Mutating a minibinder against a TetR/AcrR family regulator

Our target is a TetR/AcrR family transcriptional regulator from Alphaproteobacteria.

Target sequence: MSEARRGRPIQYDPEVALQRARDVFWLTGFAASSLDALSAATGMNRPSLFGAFGNKEELYIATLERYRDESVDALRDMLSGAQSLRVELAEVYEKSTDFYLASNEAARGCLLIGTASVEAPHRPAVQRVLAESLGAFNAVIEARMQKAINDGEISSRTDAGALASVASAVLHSLAVRARAGATRHELDQLSKTAVELLCGPIDPGE

Starting binder: SSSRKNSFLFFQLIPMEQKIDDILDKLIEAFKKNGGDGDPEEVRRLMRELQKAVKAYDALLQKILEKGS

Predicted starting complex, target first:
């Protein structure tokens, strides 16, 4: 048994700590998130926080990477191909809207789009994670569009990459609009338009 | 430096994002026309504009990713 100390230090779970740090950054952004706020949210004192995750920027990058990975997994699960493209894409937009609007006080939108875009011009590591994340989201959607083409759900004359880029652009616009104060009704109008555009009978042509 | 070049390229994405958002708003309105049945010719034209705009955006984003590696 190790030597007893005045109370055991708070035992942390790195995954839970990272999630709680993420929520601080999500609410207030990188610059406005103090080390004291991060320490309070994670239950880790500053030396423990630095030891586990590095400096504030390194901690922020870790939260972005975790958010990316979780978002990619969620997107892949919803776009499994078990249901029609129309149903799955509508679910993606509905669940994403729920997610972007979820908060006790104000819509948080997307951690990546909403907070990283301000930092990316001046922080190469943030810029890289943002660009990689947007590419990863697009790749998941493109694979689903290609499957829909292969299955005959949408015209084989369409370009899966082009459709995925449009679908991704809508997804990111929902996040930006949510953080900017758009109502659920307004977001649902965009979502419905996108599903009709991507899955409807209108072929954009060449 | 490469980080300054990447910052400059990243700032070029801002007007592209605004253009994409403007086209999305026009699409919402185009679908409302004719008593909610939409305007198929306008929708088709706007979809082509949107595809061009997002293709340009994605190409620049890919260029940023390659330079950031």
């Amino acid at each position: 048994m190790s030597e007893a100390r005045r109370g055991r230090p708070i035992q942390y779970d790195p995954e839970v700590a990272l999630q709680r740090a993420r929520d601080v950054f999500w609410l207030t952004g990188f610059a406005a998130s103090s080390l004291d706020a991060l320490s309070a949210a994670t239950g880790m004192n500053r030396p423990s926080l630095f030891g586990a995750f590095g400096n504030k920027e390194e901690l922020y990058i870790a939260t972005l990477e975790r958010y990316r990975d979780e978002s990619v997994d969620a997107l892949r699960d919803m776009l499994s191909g078990a249901q029609s493209l129309r149903v799955e894409l509508a679910e993606v937009y509905e669940k994403s809207t729920d997610f972007y609007l979820a908060s006790n006080e104000a819509a948080r939108g997307c951690l990546l789009i909403g907070t990283a875009s301000v930092e990316a011009p001046h922080r190469p590591a943030v810029q890289r994670v943002l660009a990689e994340s947007l590419g990863a989201f697009n790749a998941v959607i493109e694979a689903r569009m290609q499957k829909a083409i292969n299955d005959g759900e949408i015209s084989s004359r369409t370009d899966a990459g082009a459709l995925a880029s449009v679908a991704s652009a809508v997804l990111h616009s929902l996040a930006v609009r949510a953080r900017a104060g758009a109502t659920r009704h307004e977001l649902d109008q965009l979502s419905k338009t996108a599903v009709e555009l991507l899955c409807g009978p209108i072929d954009p042509g060449e | 430096s490469s980080s300054r070049k990447n910052s400059f390229l990243f700032f070029q994405l801002i007007p592209m994002e605004q253009k994409i958002d403007d086209i999305l708003d026009k699409l919402i309105e185009a679908f409302k026309k004719n008593g909610g049945d939409g305007d198929p010719e306008e929708v088709r034209r706007l979809m082509r504009e949107l595809q061009k705009a997002v293709k340009a955006y994605d190409a620049l984003l890919q260029k940023i990713l390659e330079k950031g590696s």

Every structure and every change in binding here is a computed prediction, with no measurement behind it.

We begin with Lys32Leu, which is predicted to be severely damaging. Lys32, on the binder's first helix, only grazes the target's Gln189, and with leucine there the binder cannot be placed reliably. So faint a contact does not explain the loss, and the starting design remains the incumbent, our best so far.

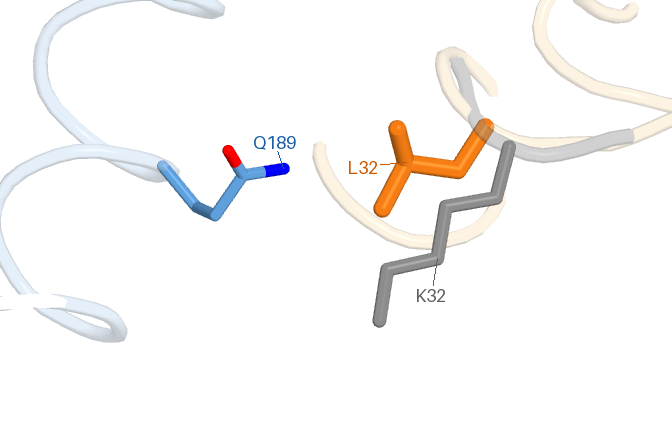
Lys32Leu beside the target's Gln189, with the old side chain gray, the new one orange and target residues blue. Dashes in these pictures mark polar contacts in a single prediction; the discussion ignores those that don't recur across predictions.

Leu27Tyr/Leu65Met underperforms badly in silico. Leu27 in the first helix rests on the target's Leu197, and Leu65 in the second on its Ala131; the variant has no dependable binding mode. Tyrosine may be too bulky for a leucine's place, or methionine too flexible, but we cannot separate the two.

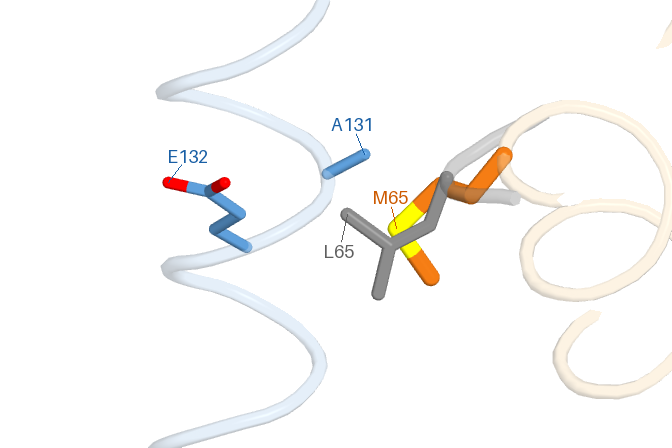
Leu65Met near the target's Ala131 and Glu132, with the variant laid onto the earlier design's pose.

Tyr57Phe/Leu65Gln is predicted to diminish binding sharply. The binder's Tyr57 has no lasting contact with the target, while glutamine puts a polar amide where Leu65 met the methyl group of Ala131. The pose becomes uncertain. Position 65 is now suspect, though both of its mutations came with a companion.

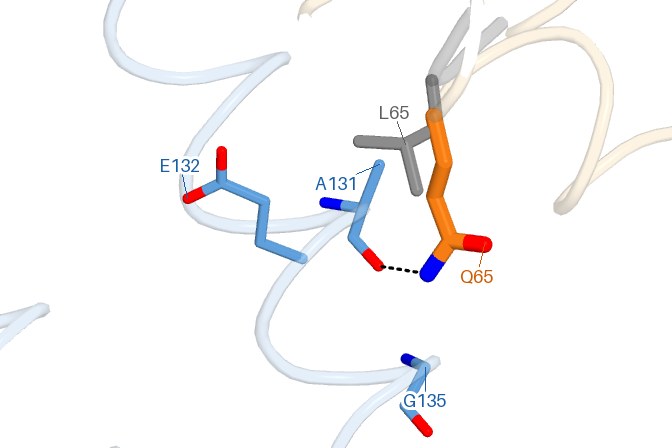
Leu65Gln with the target's Ala131, Glu132 and Gly135.

Phe31Tyr/Val54Ala outperforms the incumbent in silico. Tyrosine keeps the phenylalanine's contacts with the target's Thr193, Glu196 and Leu197, adding a hydroxyl in partly polar surroundings. In the second helix, Val54 lay against the target's Ser165 and Ala169, whereas alanine lies against Ser165 and Val166. Elsewhere, the binder's Gln51 picks up Ala162 and Val166, its Asn6 reaches Gln127, and its Met47 loses Val166. Perhaps the smaller residue lets the helix settle closer, but neither mutation can claim the credit alone. We carry both forward.

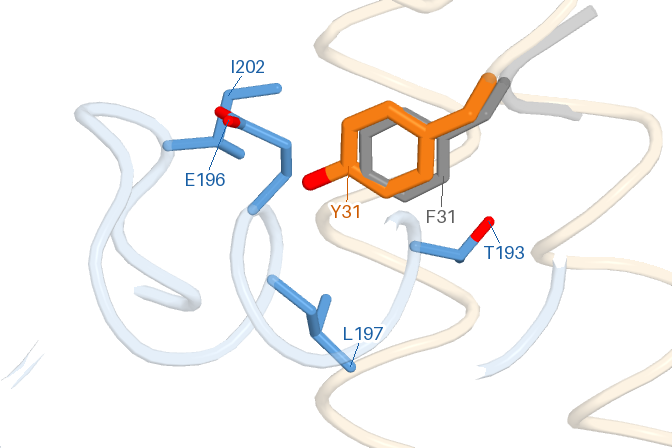
Phe31Tyr among the target's Thr193, Glu196, Leu197 and Ile202.

With Phe10Leu, the predicted damage is large. Phe10, early in the first helix, nestles against the target's Ala120, Gln127 and Leu130, and the leucine variant finds no convincing fit. Since leucine is also hydrophobic, the site probably needs the ring's size or flat shape.

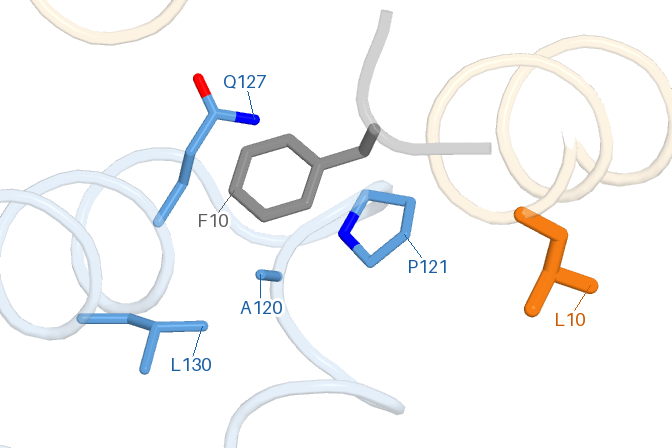
Phe10Leu near the target's Ala120, Pro121, Gln127 and Leu130, superimposed on the earlier design's pose.

Met47Phe is predicted to boost binding. From the second helix, methionine touched the target's Leu197 and Pro204; phenylalanine keeps both and reaches Leu163 too. The binder's Phe10 also gains a contact with Pro121, and its Gln51 with Pro204. A broad, rigid ring plausibly fills this nonpolar hollow better than a flexible chain. This becomes the incumbent, now carrying Tyr31, Phe47 and Ala54.

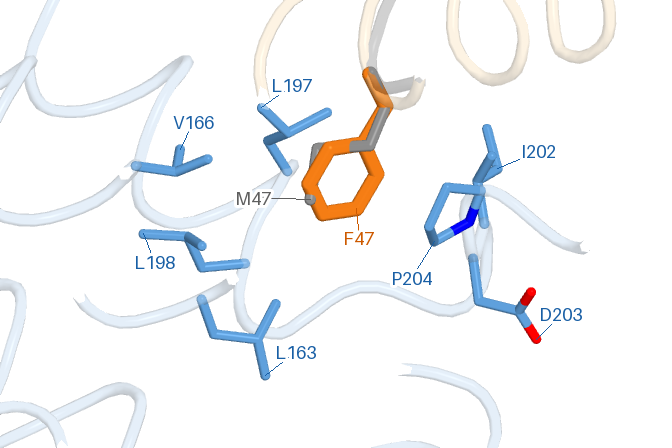
Met47Phe with target residues including Leu163, Val166, Leu197 and Pro204.

Ser7Lys/Asp21Ile falls far short of it in silico. In the first helix, Ser7 leans on the target's Pro121 and hydrogen-bonds to its backbone. Asp21 hydrogen-bonds to the target's Ser173 and forms a salt bridge with Arg177. The variant has no well-defined pose. Isoleucine can replace neither of those side-chain interactions, making it the likelier culprit, although this pair alone cannot settle that.

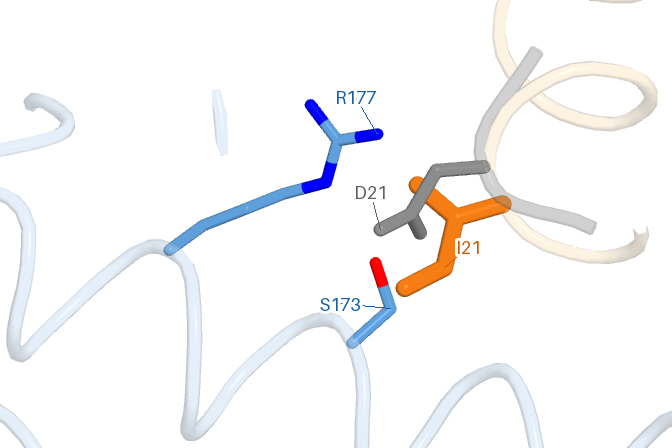
Asp21Ile facing the target's Ser173 and Arg177.

Asn6Leu/Leu24Glu is also predicted to be very damaging. The binder's Asn6 merely brushes Gln127, but its Leu24 sits against the target's Val170 and Leu190. No reliable complex emerges. Burying a carboxylate among hydrocarbons is costly, so I suspect the glutamate, without being able to clear Asn6Leu.

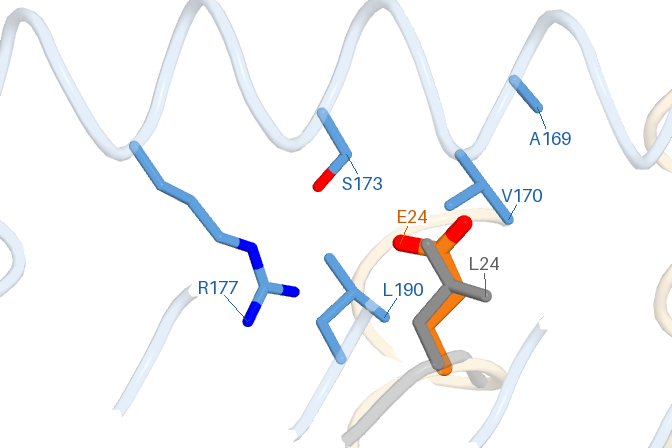
Leu24Glu, overlaid on the earlier design's pose, near the target's Val170, Ser173, Arg177 and Leu190.

Phe47Pro is predicted to diminish binding drastically. The ring that met the target's Leu163, Leu197 and Pro204 is gone, and the binder's placement becomes unclear. Proline is much smaller and cannot donate a helical backbone hydrogen bond, so it probably both empties the hollow and disturbs the second helix.

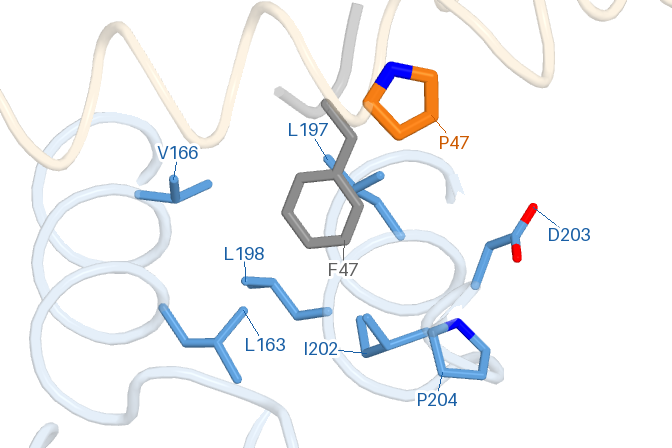
Phe47Pro with target residues including Leu163, Leu197, Ile202 and Pro204.

Asp21Ile/Asp58Lys underperforms by a wide margin in silico. Besides giving up the interactions of Asp21, it reverses the charge of Asp58, which hydrogen-bonds from the second helix to the target's Asn138 and Ser165. Lysine's side chain cannot accept such bonds, and the docking is again unresolved. With Asp21Ile present, we cannot tell what Asp58Lys itself costs.

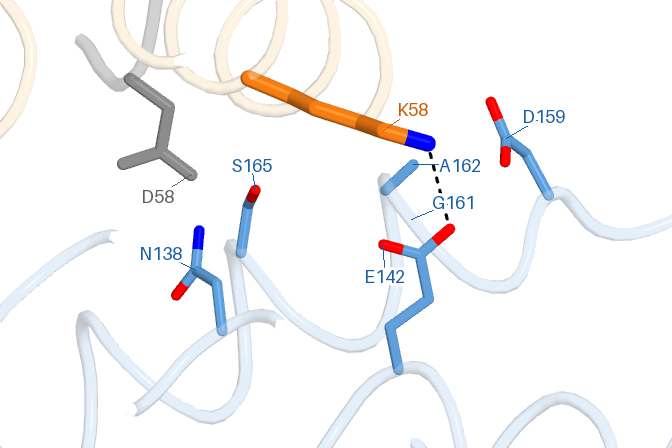
Asp58Lys with target residues including Asn138, Glu142, Asp159 and Ser165.

Gly68Leu is predicted to be tolerated, with no clear gain. At the end of the second helix, glycine hardly reaches the target's Gln127. Leucine contacts Pro124, Gln127 and Arg128, and adds a backbone hydrogen bond with Arg128. Extra contacts evidently need not help, perhaps because a helix end frays easily. We keep the glycine.

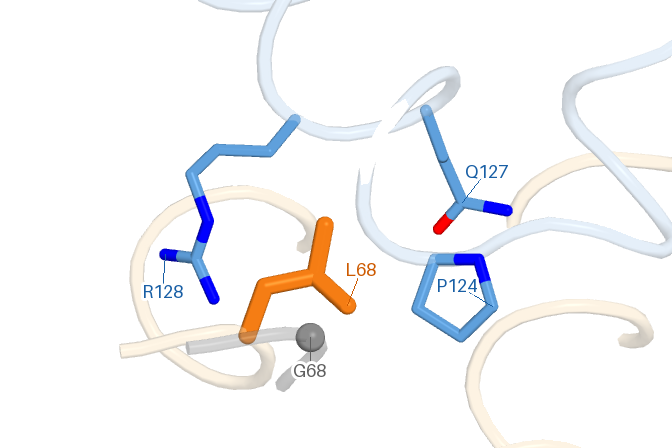
Gly68Leu beside the target's Pro124, Gln127 and Arg128.

Lys55Leu leaves predicted binding essentially unchanged. Either side chain lies against the target's Ala162 from the second helix, suggesting that this contact needs some hydrocarbon more than it needs a charge. The binder's Gln51 meanwhile loses Val166 and Pro204, which could offset any benefit. The incumbent stays.

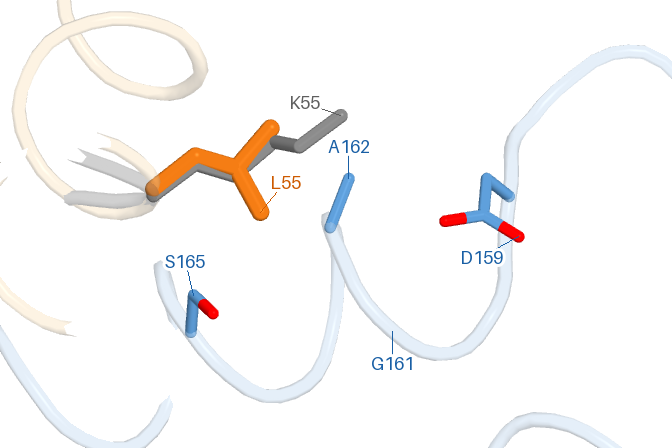
Lys55Leu near the target's Asp159, Gly161, Ala162 and Ser165.

Ser7Lys/Ile28Val performs on a par with the incumbent in silico. Lysine still touches the target's Pro121, but trades serine's hydrogen bond to that backbone for one to His122. Valine, a carbon smaller than isoleucine, preserves the first helix's contacts with the target's Leu190 and Thr193. The interactions appear roughly equivalent, and neither mutation is adopted.

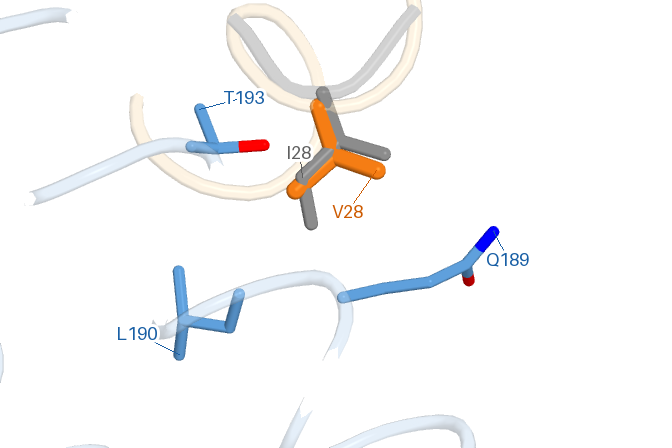
Ile28Val against the target's Gln189, Leu190 and Thr193.

For Leu61Val, the prediction is neutral. Both residues reach from the second helix to the target's Ala131 and Leu134, so this nonpolar patch seems content with a shorter branched side chain. Leu61 is retained.

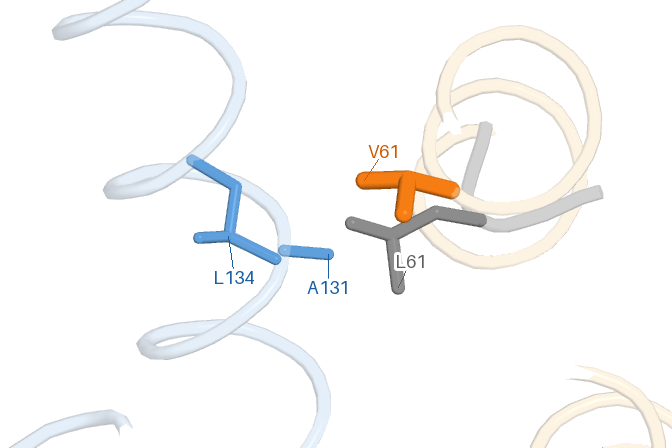
Leu61Val with the target's Ala131 and Leu134.

Ser7Lys on its own is predicted to be tolerated, without improving on the incumbent. Lysine rests against the target's Pro121 and His122, this time with no hydrogen bond, so the one serine makes appears dispensable. That points to Asp21Ile as the source of the large loss when the two were combined. We keep Ser7.

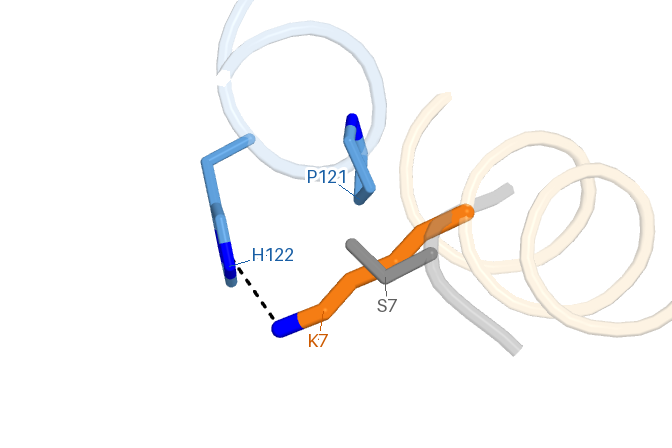
Ser7Lys next to the target's Pro121 and His122.

Leu24Asn/Ser69Trp is predicted to diminish binding severely. The binder's terminal Ser69 only skims the target's Arg128, while Leu24 covers Val170 and Leu190, and the variant yields no trustworthy pose. As with glutamate, a polar group at position 24 probably suits that greasy surface poorly, though the bulky tryptophan may contribute.

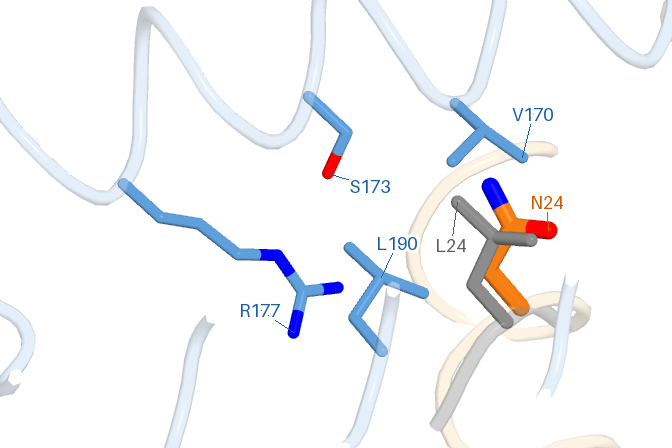
Leu24Asn near the target's Val170, Ser173, Arg177 and Leu190, with the variant placed on the earlier design's pose.

The best design overall is therefore Phe31Tyr/Met47Phe/Val54Ala, which far outperforms the starting binder in silico and has a confidently modelled interface.

Final binder: SSSRKNSFLFFQLIPMEQKIDDILDKLIEAYKKNGGDGDPEEVRRLFRELQKAAKAYDALLQKILEKGS

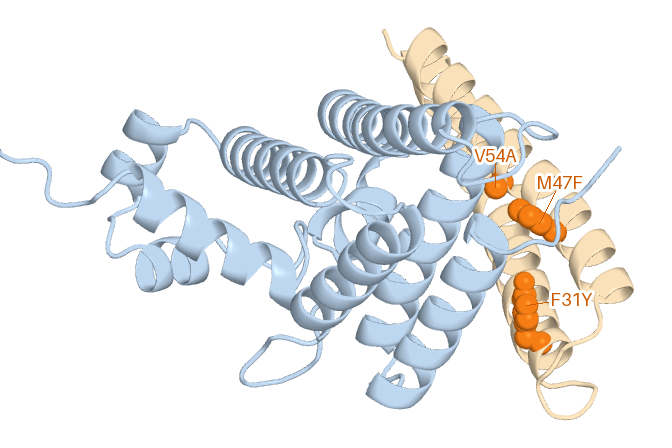
The final complex, with the target pale blue, the binder pale orange and side chains that differ from the start as orange spheres.

So what does this target want? The predictions favor aromatic rings at binder position 10, against the target's Ala120, Pro121 and Leu130, and at 47, against its Leu163, Leu197 and Pro204. They favor tyrosine at 31 together with a small alanine at 54. Aliphatic side chains appear to suit 24, 27 and 28, over the target's Val170, Leu190, Thr193 and Leu197, and 61 and 65, around its Ala131, although the evidence at 24, 27 and 65 comes from paired mutations.

Among polar residues, the best-supported choice is aspartate at binder position 21, facing the target's Ser173 and Arg177. In the model, the binder's Asp25 also pairs with Arg177, Asp58 bonds to Asn138 and Ser165, and Arg44 and Arg48 bond to the backbone of the target's tail, but none was tested alone.

Positions 7, 28, 55, 61 and 68 accept the mutations tried, with no predicted gain. What the predictions advise against is leucine at 10 or 32, proline at 47 and, less directly, a hydrophobe at 21 or a polar side chain at 24.